Designing a nanobody against an isochorismatase family protein

Target, an isochorismatase family protein from Coprobacillus cateniformis: MLVYHLQTVIEKHYPNSFYETNLHHKLIESEITELVVCGMMTHIYIDTTVRAAKDYGYQITLISDGCATKDLEWNGVTLPATLIQNVYMASLNKKFANVILSSEIV

Starting nanobody, numbered sequentially along the chain: QVQLVESGGGSVQAGGSLRLSCAASGQTSDILIMGWFRQAPGKEREGVAALFTFTGGAYYADSVKGRFTVSLDNAKNTVYLQMNSLKPEDTALYYCAAILGGFIVSAGRFEFDYWGQGTQVTVSA

Folding the sequences together gives this model.
């Protein structure tokens, strides 16, 4: 099995890696239709990028234990990072991405 | 920028064990994935194991599952590959590699940016 990434090619200013970047154009030039996504943070950069990639028509594999997030605060309540991670993975799975564990990478 | 230095290679009889080390220096807090690769004579380099440093998630090639374990010592910025039940077909030059960054969007496979010099593992029948 071989591993790719494109993180160092794209300068971005927003959480969505496609927004105001040349990422989609570069992927089209290389005839790429399938993406593997991992990194930080699950609740913003990963979430926005996966949803945008699905809207462009990519097939996305999301590595759940290759993503991490942090505790969030809302109305004085601390939401634990593990809960946030699980909620976002559940929300993205099937509808937007095929969510797998790193142990399931082929 | 990171620098990777492997150690722990050597010769062992089939059924034996070795532990490889990969010491990282430089911008080590930026490392997202640490990987182990190997290249046997006459073969292409292949991925052996990988570790997602922030979560501890681990990947193993089918040929080494159950025999090899990857782990991280954050205090020393060192990744280990524990190789048990070694077979002659495990003979290869083993490389440590790293990907830096906060997140990855990849076209089906990850390319590693930083590589060590390699350490030889030889398993005799």

All structures and outcomes here were predicted by computation, and none was tested in the laboratory.

Design 1. The swaps G102E/I104V changed CDR3 of the starting nanobody. G102 had a backbone hydrogen bond with target M40, while I104 paired with the backbone of target C38 and packed against that residue. The pair was predicted to be helpful, and this design became the current lead. Both backbone bonds survived, E102 formed a salt bridge with target K12, and V104 packed against target Q7. A carboxylate beside a lysine plausibly contributed, although neither swap was tried alone.

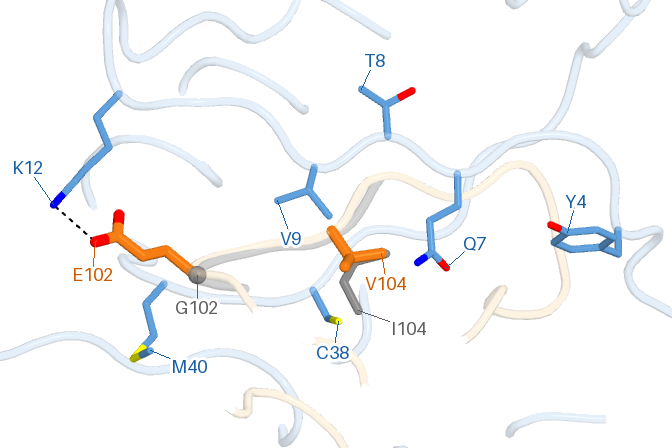
G102E/I104V near target Q7, K12, C38 and M40, with old side chains in gray, new ones in orange and target residues in blue. Each close-up shows one of several predicted models, with close polar atoms joined by dashes; a bond that most other predictions lack is treated as absent in the text.

Design 2. A107V/E111Y altered the later part of CDR3. In the current lead, A107 touched target I32 and hydrogen-bonded to the backbone of target L6, and E111 lay against target Y4 with its backbone bonded to target Q7. The calculation disfavored the design. V107 reached target H5 and I32, and Y111 packed on target Y4, H5 and Q7, but both hydrogen bonds disappeared. The extra packing may not have repaid that loss.

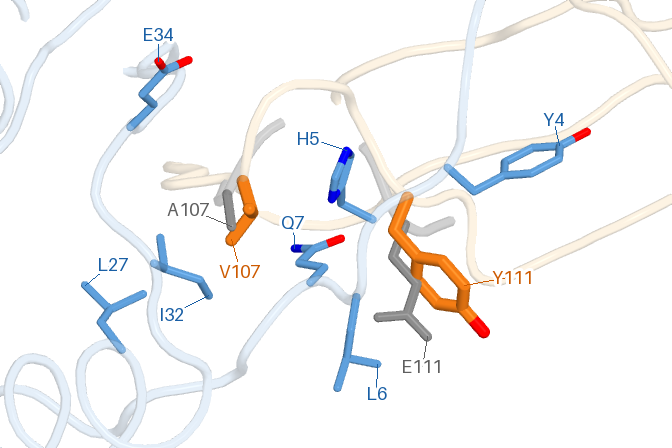
A107V/E111Y beside target Y4, H5, L6, Q7 and I32.

Design 3. F103I/F112Y changed two aromatic residues in CDR3. F103 rested against target I10, S17, G39 and Y45, whereas F112 had no lasting contact. This design was predicted to bind better and became the current lead. I103 settled among target V37, I46 and T49, and binder V104 regained its packing on target C38. Y112 still made no consistent contact, suggesting, without proving, that the benefit came from fitting a branched aliphatic side chain into a largely hydrophobic patch.

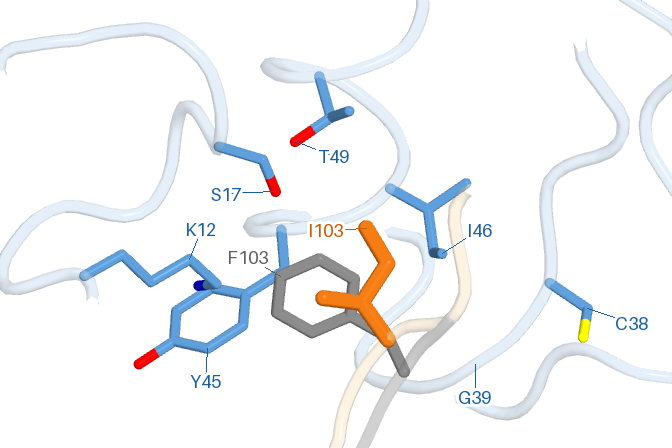
F103I among target S17, G39, Y45, I46 and T49.

Design 4. V105T/S106M fell where CDR3 ran alongside a target strand. V105 packed on target L35 and V37, and S106 paired with the backbone of target V36. The swaps were predicted to be very harmful, and no reliable binding arrangement emerged. Threonine has the shape of valine but would bring a hydroxyl into a greasy site, and the longer methionine might have crowded the paired backbones.

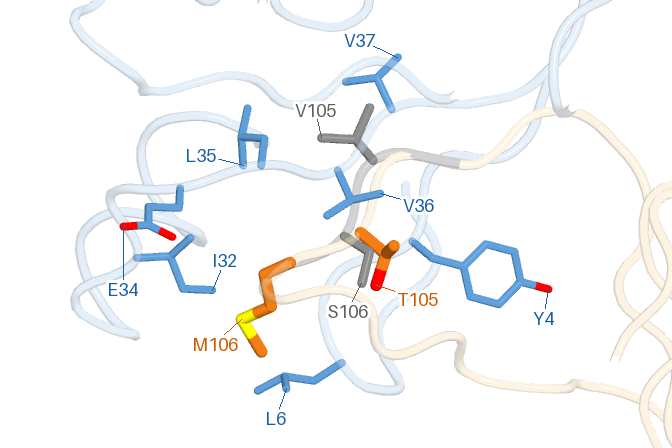
V105T/S106M along target L35, V36 and V37.

Design 5. F52H/A58L/R109W spanned CDR2 and CDR3. F52 nestled against target C38, I63, G66 and S102, the A58 backbone bonded to target S102, and R109 only grazed target Y4. The calculation strongly disfavored this combination and could not place the nanobody with confidence. A smaller, more polar ring probably suited the F52 site poorly, though the other swaps could also have been responsible.

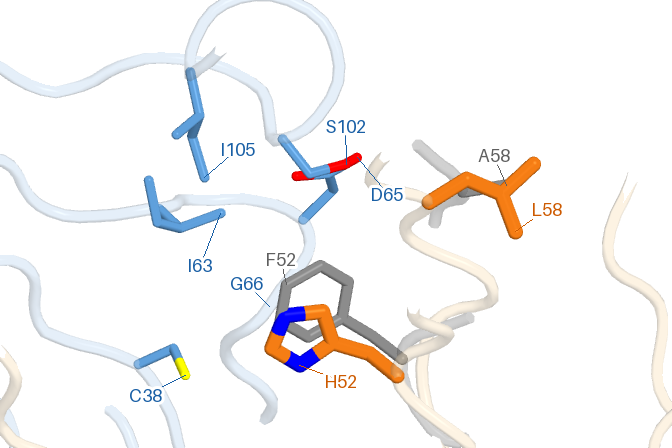
F52H/A58L near target C38, I63, G66 and S102.

Design 6. F52L/E111R/D113I replaced the same CDR2 phenylalanine along with two acidic CDR3 residues. E111 had a backbone hydrogen bond to target Q7, which D113 just brushed. Predicted binding was much worse, and the docking was uncertain. Leucine kept position 52 hydrophobic, so the flat ring itself may have mattered, but the sizeable change in CDR3 charge was another possible cause.

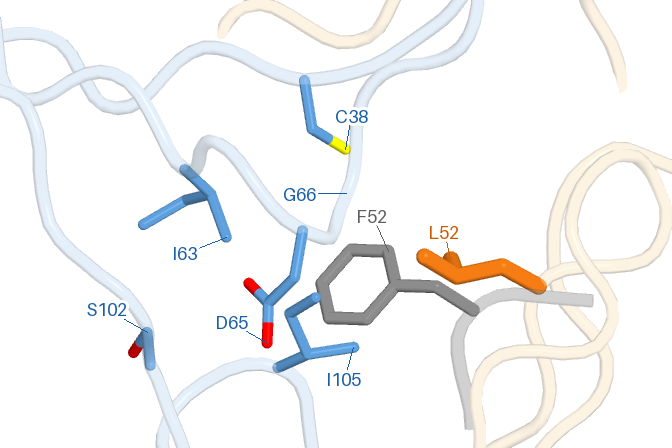
F52L near target C38, I63, G66 and S102.

Design 7. L32V/G108T/R109Q involved residues with modest contacts. L32, in CDR1, packed on target G39, while in CDR3, G108 skimmed target L2 and V36, and R109 skimmed target Y4. The set was predicted to be harmful. V32 scarcely reached target G39, T108 added only glancing contacts, Q109 had no stable partner, and binder F110 lost its packing on target C38. Replacing glycine with a branched residue may have bent the loop enough to displace F110.

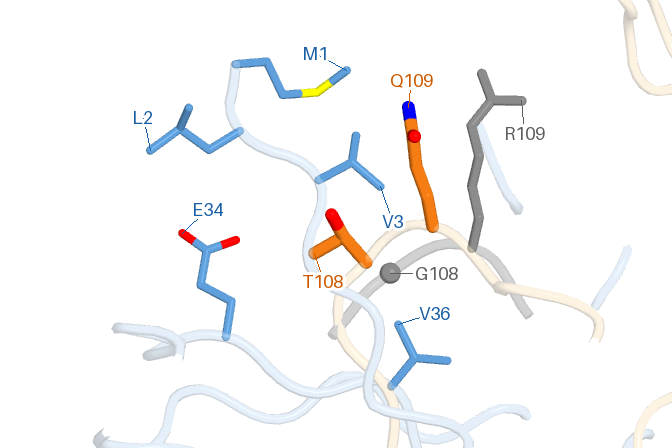
G108T/R109Q near target L2, V3, E34 and V36.

Design 8. G57A/A58K/I99T combined two CDR2 swaps with one in CDR3. G57 lay lightly against target D65 and S102, the A58 backbone bonded to target S102, and I99 packed on target Q7. The design was heavily disfavored by the calculation. A57 now touched target D65 and K58 kept the backbone bond, but T99 lost contact and binder F52 parted from target I63. Those losses in packing may have outweighed the small gain.

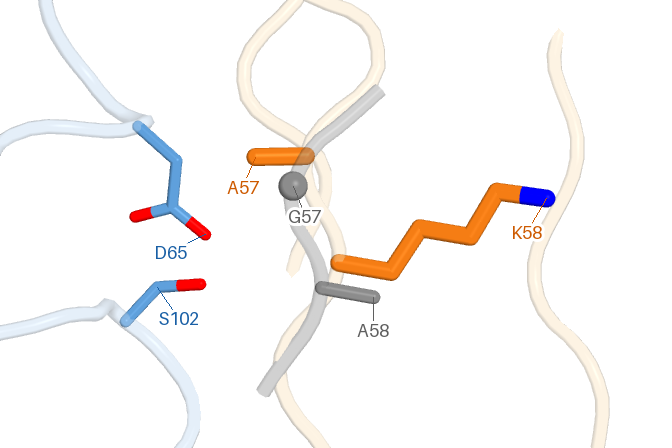
G57A/A58K beside target D65 and S102.

Design 9. E102Q/S106T changed two CDR3 residues that, in the current lead, held the target through their backbones, E102 at target M40 and S106 at target V36. The swaps were predicted to be harmless but brought no gain, so they were not kept. Both bonds remained, and T106 packed on target V36 while binder F110 lost that contact. The salt bridge from design 1 was already absent in the current lead, which may explain why the charge was dispensable.

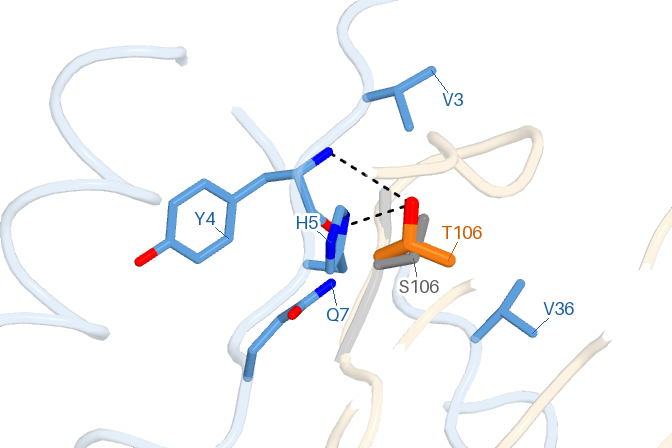
S106T beside target V36.

Design 10. L100Y/Y112S replaced two CDR3 residues that had no persistent contact with the target. The nanobody was predicted to bind far worse. Y100 only brushed target Y4, and S112 found no regular partner. The contacts did not explain this result, though either original residue might have supported the shape of the loop.

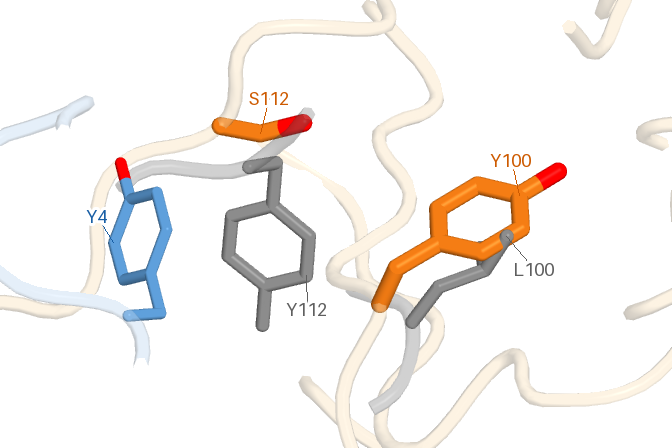
L100Y/Y112S with target Y4.

Design 11. F110I/E111I put isoleucines at neighboring CDR3 positions. F110 had covered target V36 and C38, and the E111 backbone had bonded to target Q7. The calculation disfavored the pair. I110 hardly reached target C38, and I111 only grazed target L6. In CDR2, F52 lost target C38 and I63, and A58 lost its bond to target S102. Since F52 and F110 both leaned on target C38, removing one ring may have unsettled the other.

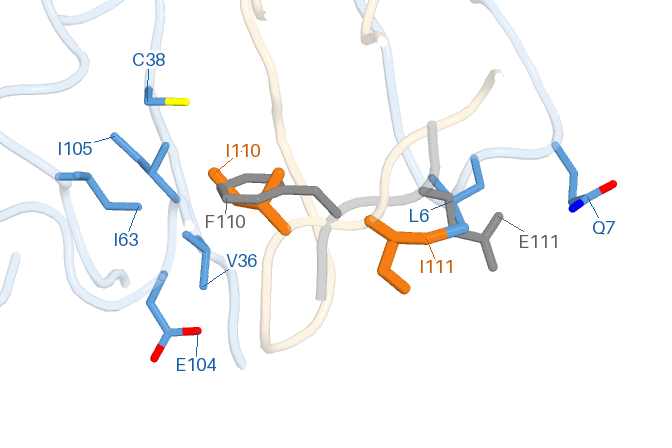
F110I/E111I near target L6, Q7, V36, C38 and I63.

Design 12. L32I/T55L/Y59S changed CDR1 and CDR2. L32 touched target G39, T55 packed on target D65 and hydrogen-bonded to its backbone, and Y59 lay against target S102 and I105. Together the swaps were predicted to be highly harmful. Binder I32 retained its contact, but L55, having no hydroxyl, kept only the packing. S59 bonded to the backbone of target I105 and touched target V106, apparently too little to replace the threonine's bond and the tyrosine's broad surface.

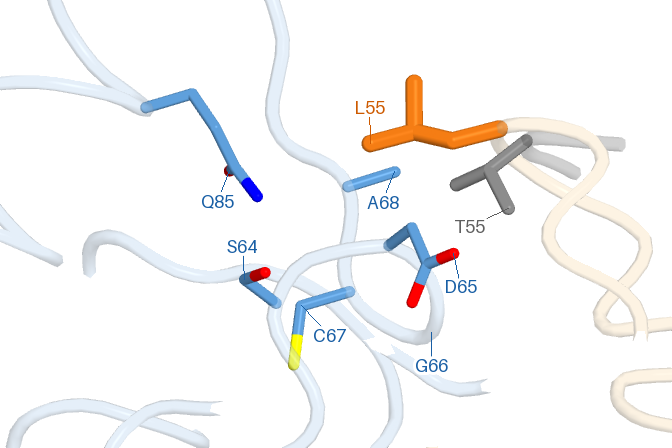
T55L beside target D65, G66, C67 and A68.

Design 13. F54W/I99L made two conservative swaps. F54, in CDR2, packed on target M40, and I99, in CDR3, on target Q7. The result was predicted to bind worse. W54 stayed on target M40 without gaining a partner, and L99 shifted to target H5. The larger ring seemed to add little, but the contacts gave no clear cause for the decline.

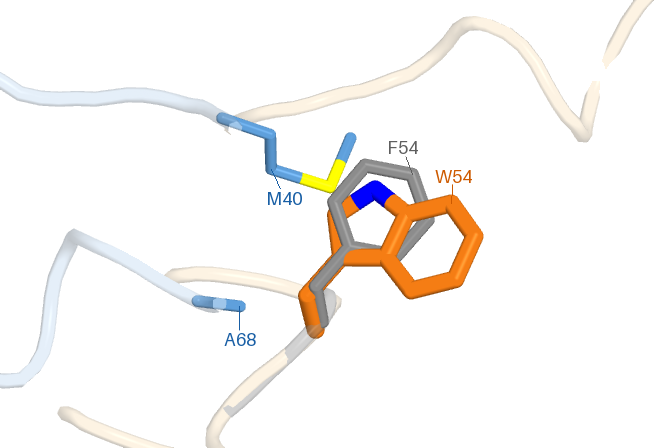
F54W beside target M40 and A68.

Design 14. I103L/V104D altered the middle of CDR3. I103 sat among target V37, I46 and T49, while V104 packed on target Q7 and C38 and paired with the C38 backbone. The calculation strongly disfavored the design and gave no trustworthy complex. Burying an aspartate is costly, and both swaps removed beta-branched residues, which suit an extended backbone. Either effect could have disrupted the pairing.

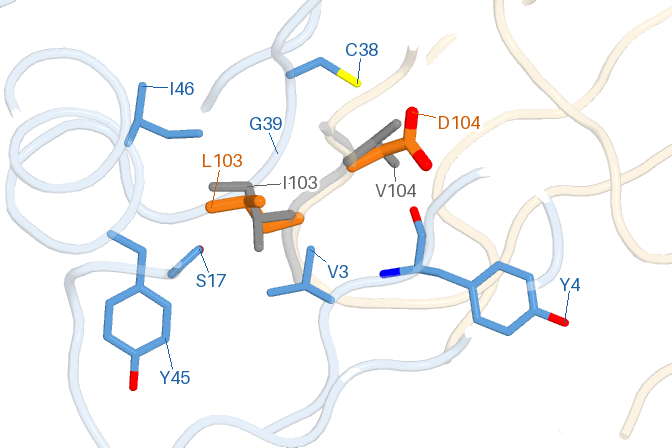
I103L/V104D near target C38, G39, Y45 and I46.

Design 15. F52L/E102Q/S106R revisited the CDR2 ring that rested on target C38 and I63, and the CDR3 residues bonded to target M40 and V36. It was predicted to bind much worse, with no dependable placement. E102Q had been tolerated in design 9, so suspicion fell on the lost ring, as in designs 5 and 6, and on a long side chain at 106, as in design 4.

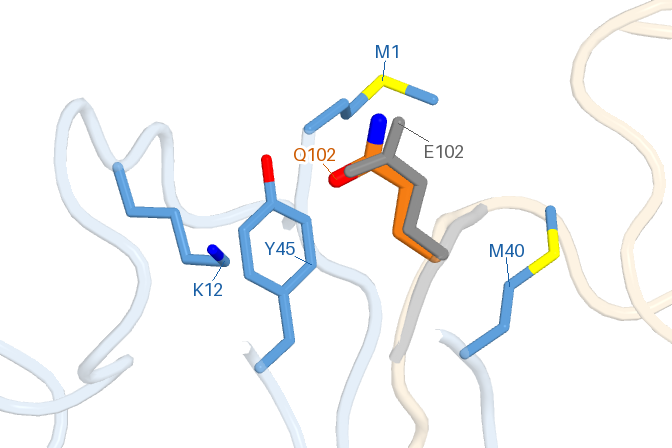
E102Q near target K12, M40 and Y45.

Design 16. T55S/G57L/V104T changed both CDR2 and CDR3. T55 bonded to the target D65 backbone, G57 lay close to target D65 and S102, and V104 sat against target Q7 and C38. These swaps were predicted to be very harmful, leaving the binding mode unresolved. Leucine may have been too large for the glycine's place, and threonine too polar for position 104, consistent with designs 8 and 14.

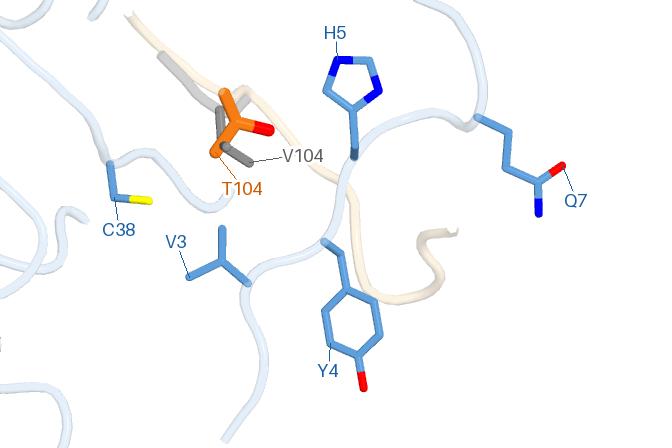
V104T near target Q7 and C38.

Design 17. I99L/A107I/Y112I lay entirely within CDR3. I99 touched target Q7, A107 fitted against target Y4 and I32, and Y112 had no regular partner. The design was sharply disfavored, and the calculation found no convincing arrangement. As in design 2, a larger residue at 107 may have lacked room, although I99L had also appeared in the disfavored design 13.

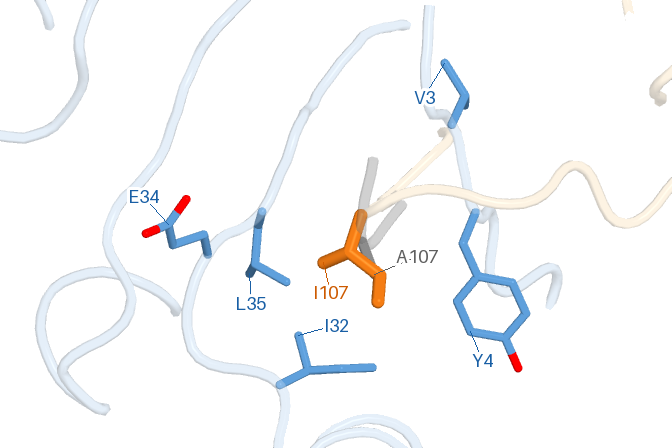
A107I near target Y4, I32, E34 and L35.

Design 18. I33V/A107T/F110I joined one CDR1 swap to two in CDR3. I33 just reached target C38, A107 touched target Y4 and I32, and F110 covered target V36 and C38. Binding was predicted to be far worse, and the nanobody's position was uncertain. The design probably combined two liabilities suggested earlier, a branched side chain at 107 and the loss of the ring at 110.

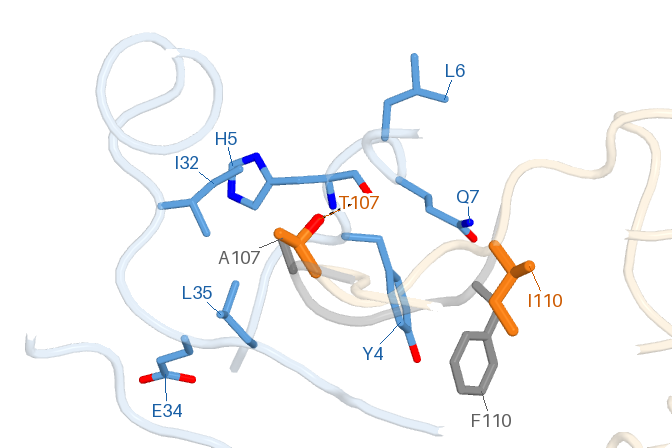
A107T/F110I near target Y4, I32, E34 and L35.

Design 19. L32N/L100P/D113M changed one CDR1 residue and both flanks of CDR3. L32 packed on target G39, L100 had no lasting contact, and D113 grazed target Q7. The calculation favored this design, and it became the current lead. P100 packed on target Y4, while M113 packed on target Y4 and V9 and bonded to Y4 through its backbone. N32 touched the target only lightly and binder I103 lost target T49, but binder T55 gained target G66, C67 and A68. New nonpolar packing around target Y4, perhaps aided by proline stiffening the loop, was a plausible reason, though no swap was isolated.

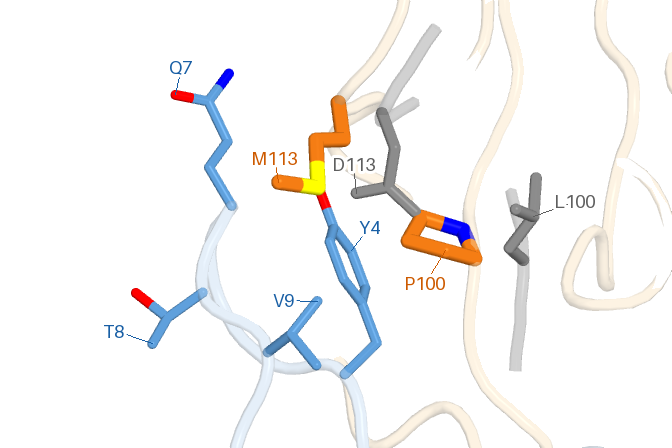
L100P/D113M near target Y4, Q7 and V9.

Design 19 was the best overall, carrying L32N/L100P/G102E/F103I/I104V/F112Y/D113M. It was predicted to bind far better than the starting nanobody, with moderate confidence in the modelled interface.

Final nanobody: QVQLVESGGGSVQAGGSLRLSCAASGQTSDINIMGWFRQAPGKEREGVAALFTFTGGAYYADSVKGRFTVSLDNAKNTVYLQMNSLKPEDTALYYCAAIPGEIVVSAGRFEYMYWGQGTQVTVSA

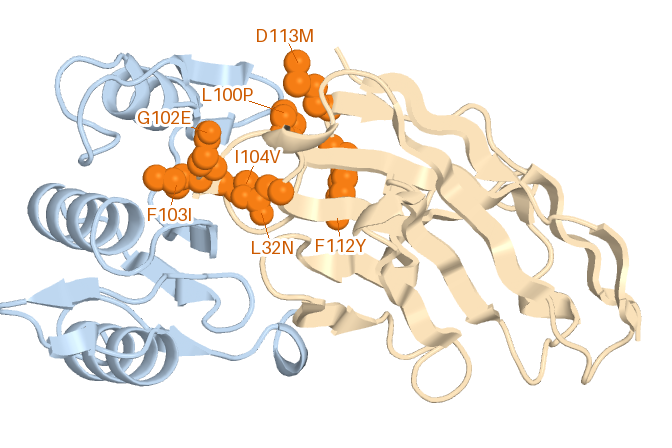
The whole final complex, with the target in pale blue, the binder in pale orange and side chains that differ from the start as orange spheres.

Against this target, the predictions favored a CDR3 whose backbone at 102, 104 and 106 bonded to target M40, C38 and V36. In the final model, binder residues 102, 103 and 105 also paired with the target's N-terminal segment at L2 and Y4. The preferred side chains were branched and nonpolar: I103 against target V3, Y45 and I46, V104 against target Y4 and C38, and V105 against target V3, L35 and V37. Position 102 accepted glutamate or glutamine, 106 serine or threonine, and 107 did best as alanine. Binder I99, P100 and M113 supplied nonpolar packing around target Y4.

The predictions also favored phenylalanines at binder positions 52 and 110 around target C38, with F54 on target M40, the T55 hydroxyl at the target D65 backbone, and Y59 against target S102 and I105. They argued against losing the rings at 52 or 110, placing polar residues at 104 or 105, or adding bulk at 57, 58 or 107 or a long side chain at 106. Because every design combined swaps, these preferences for single positions remained inferences.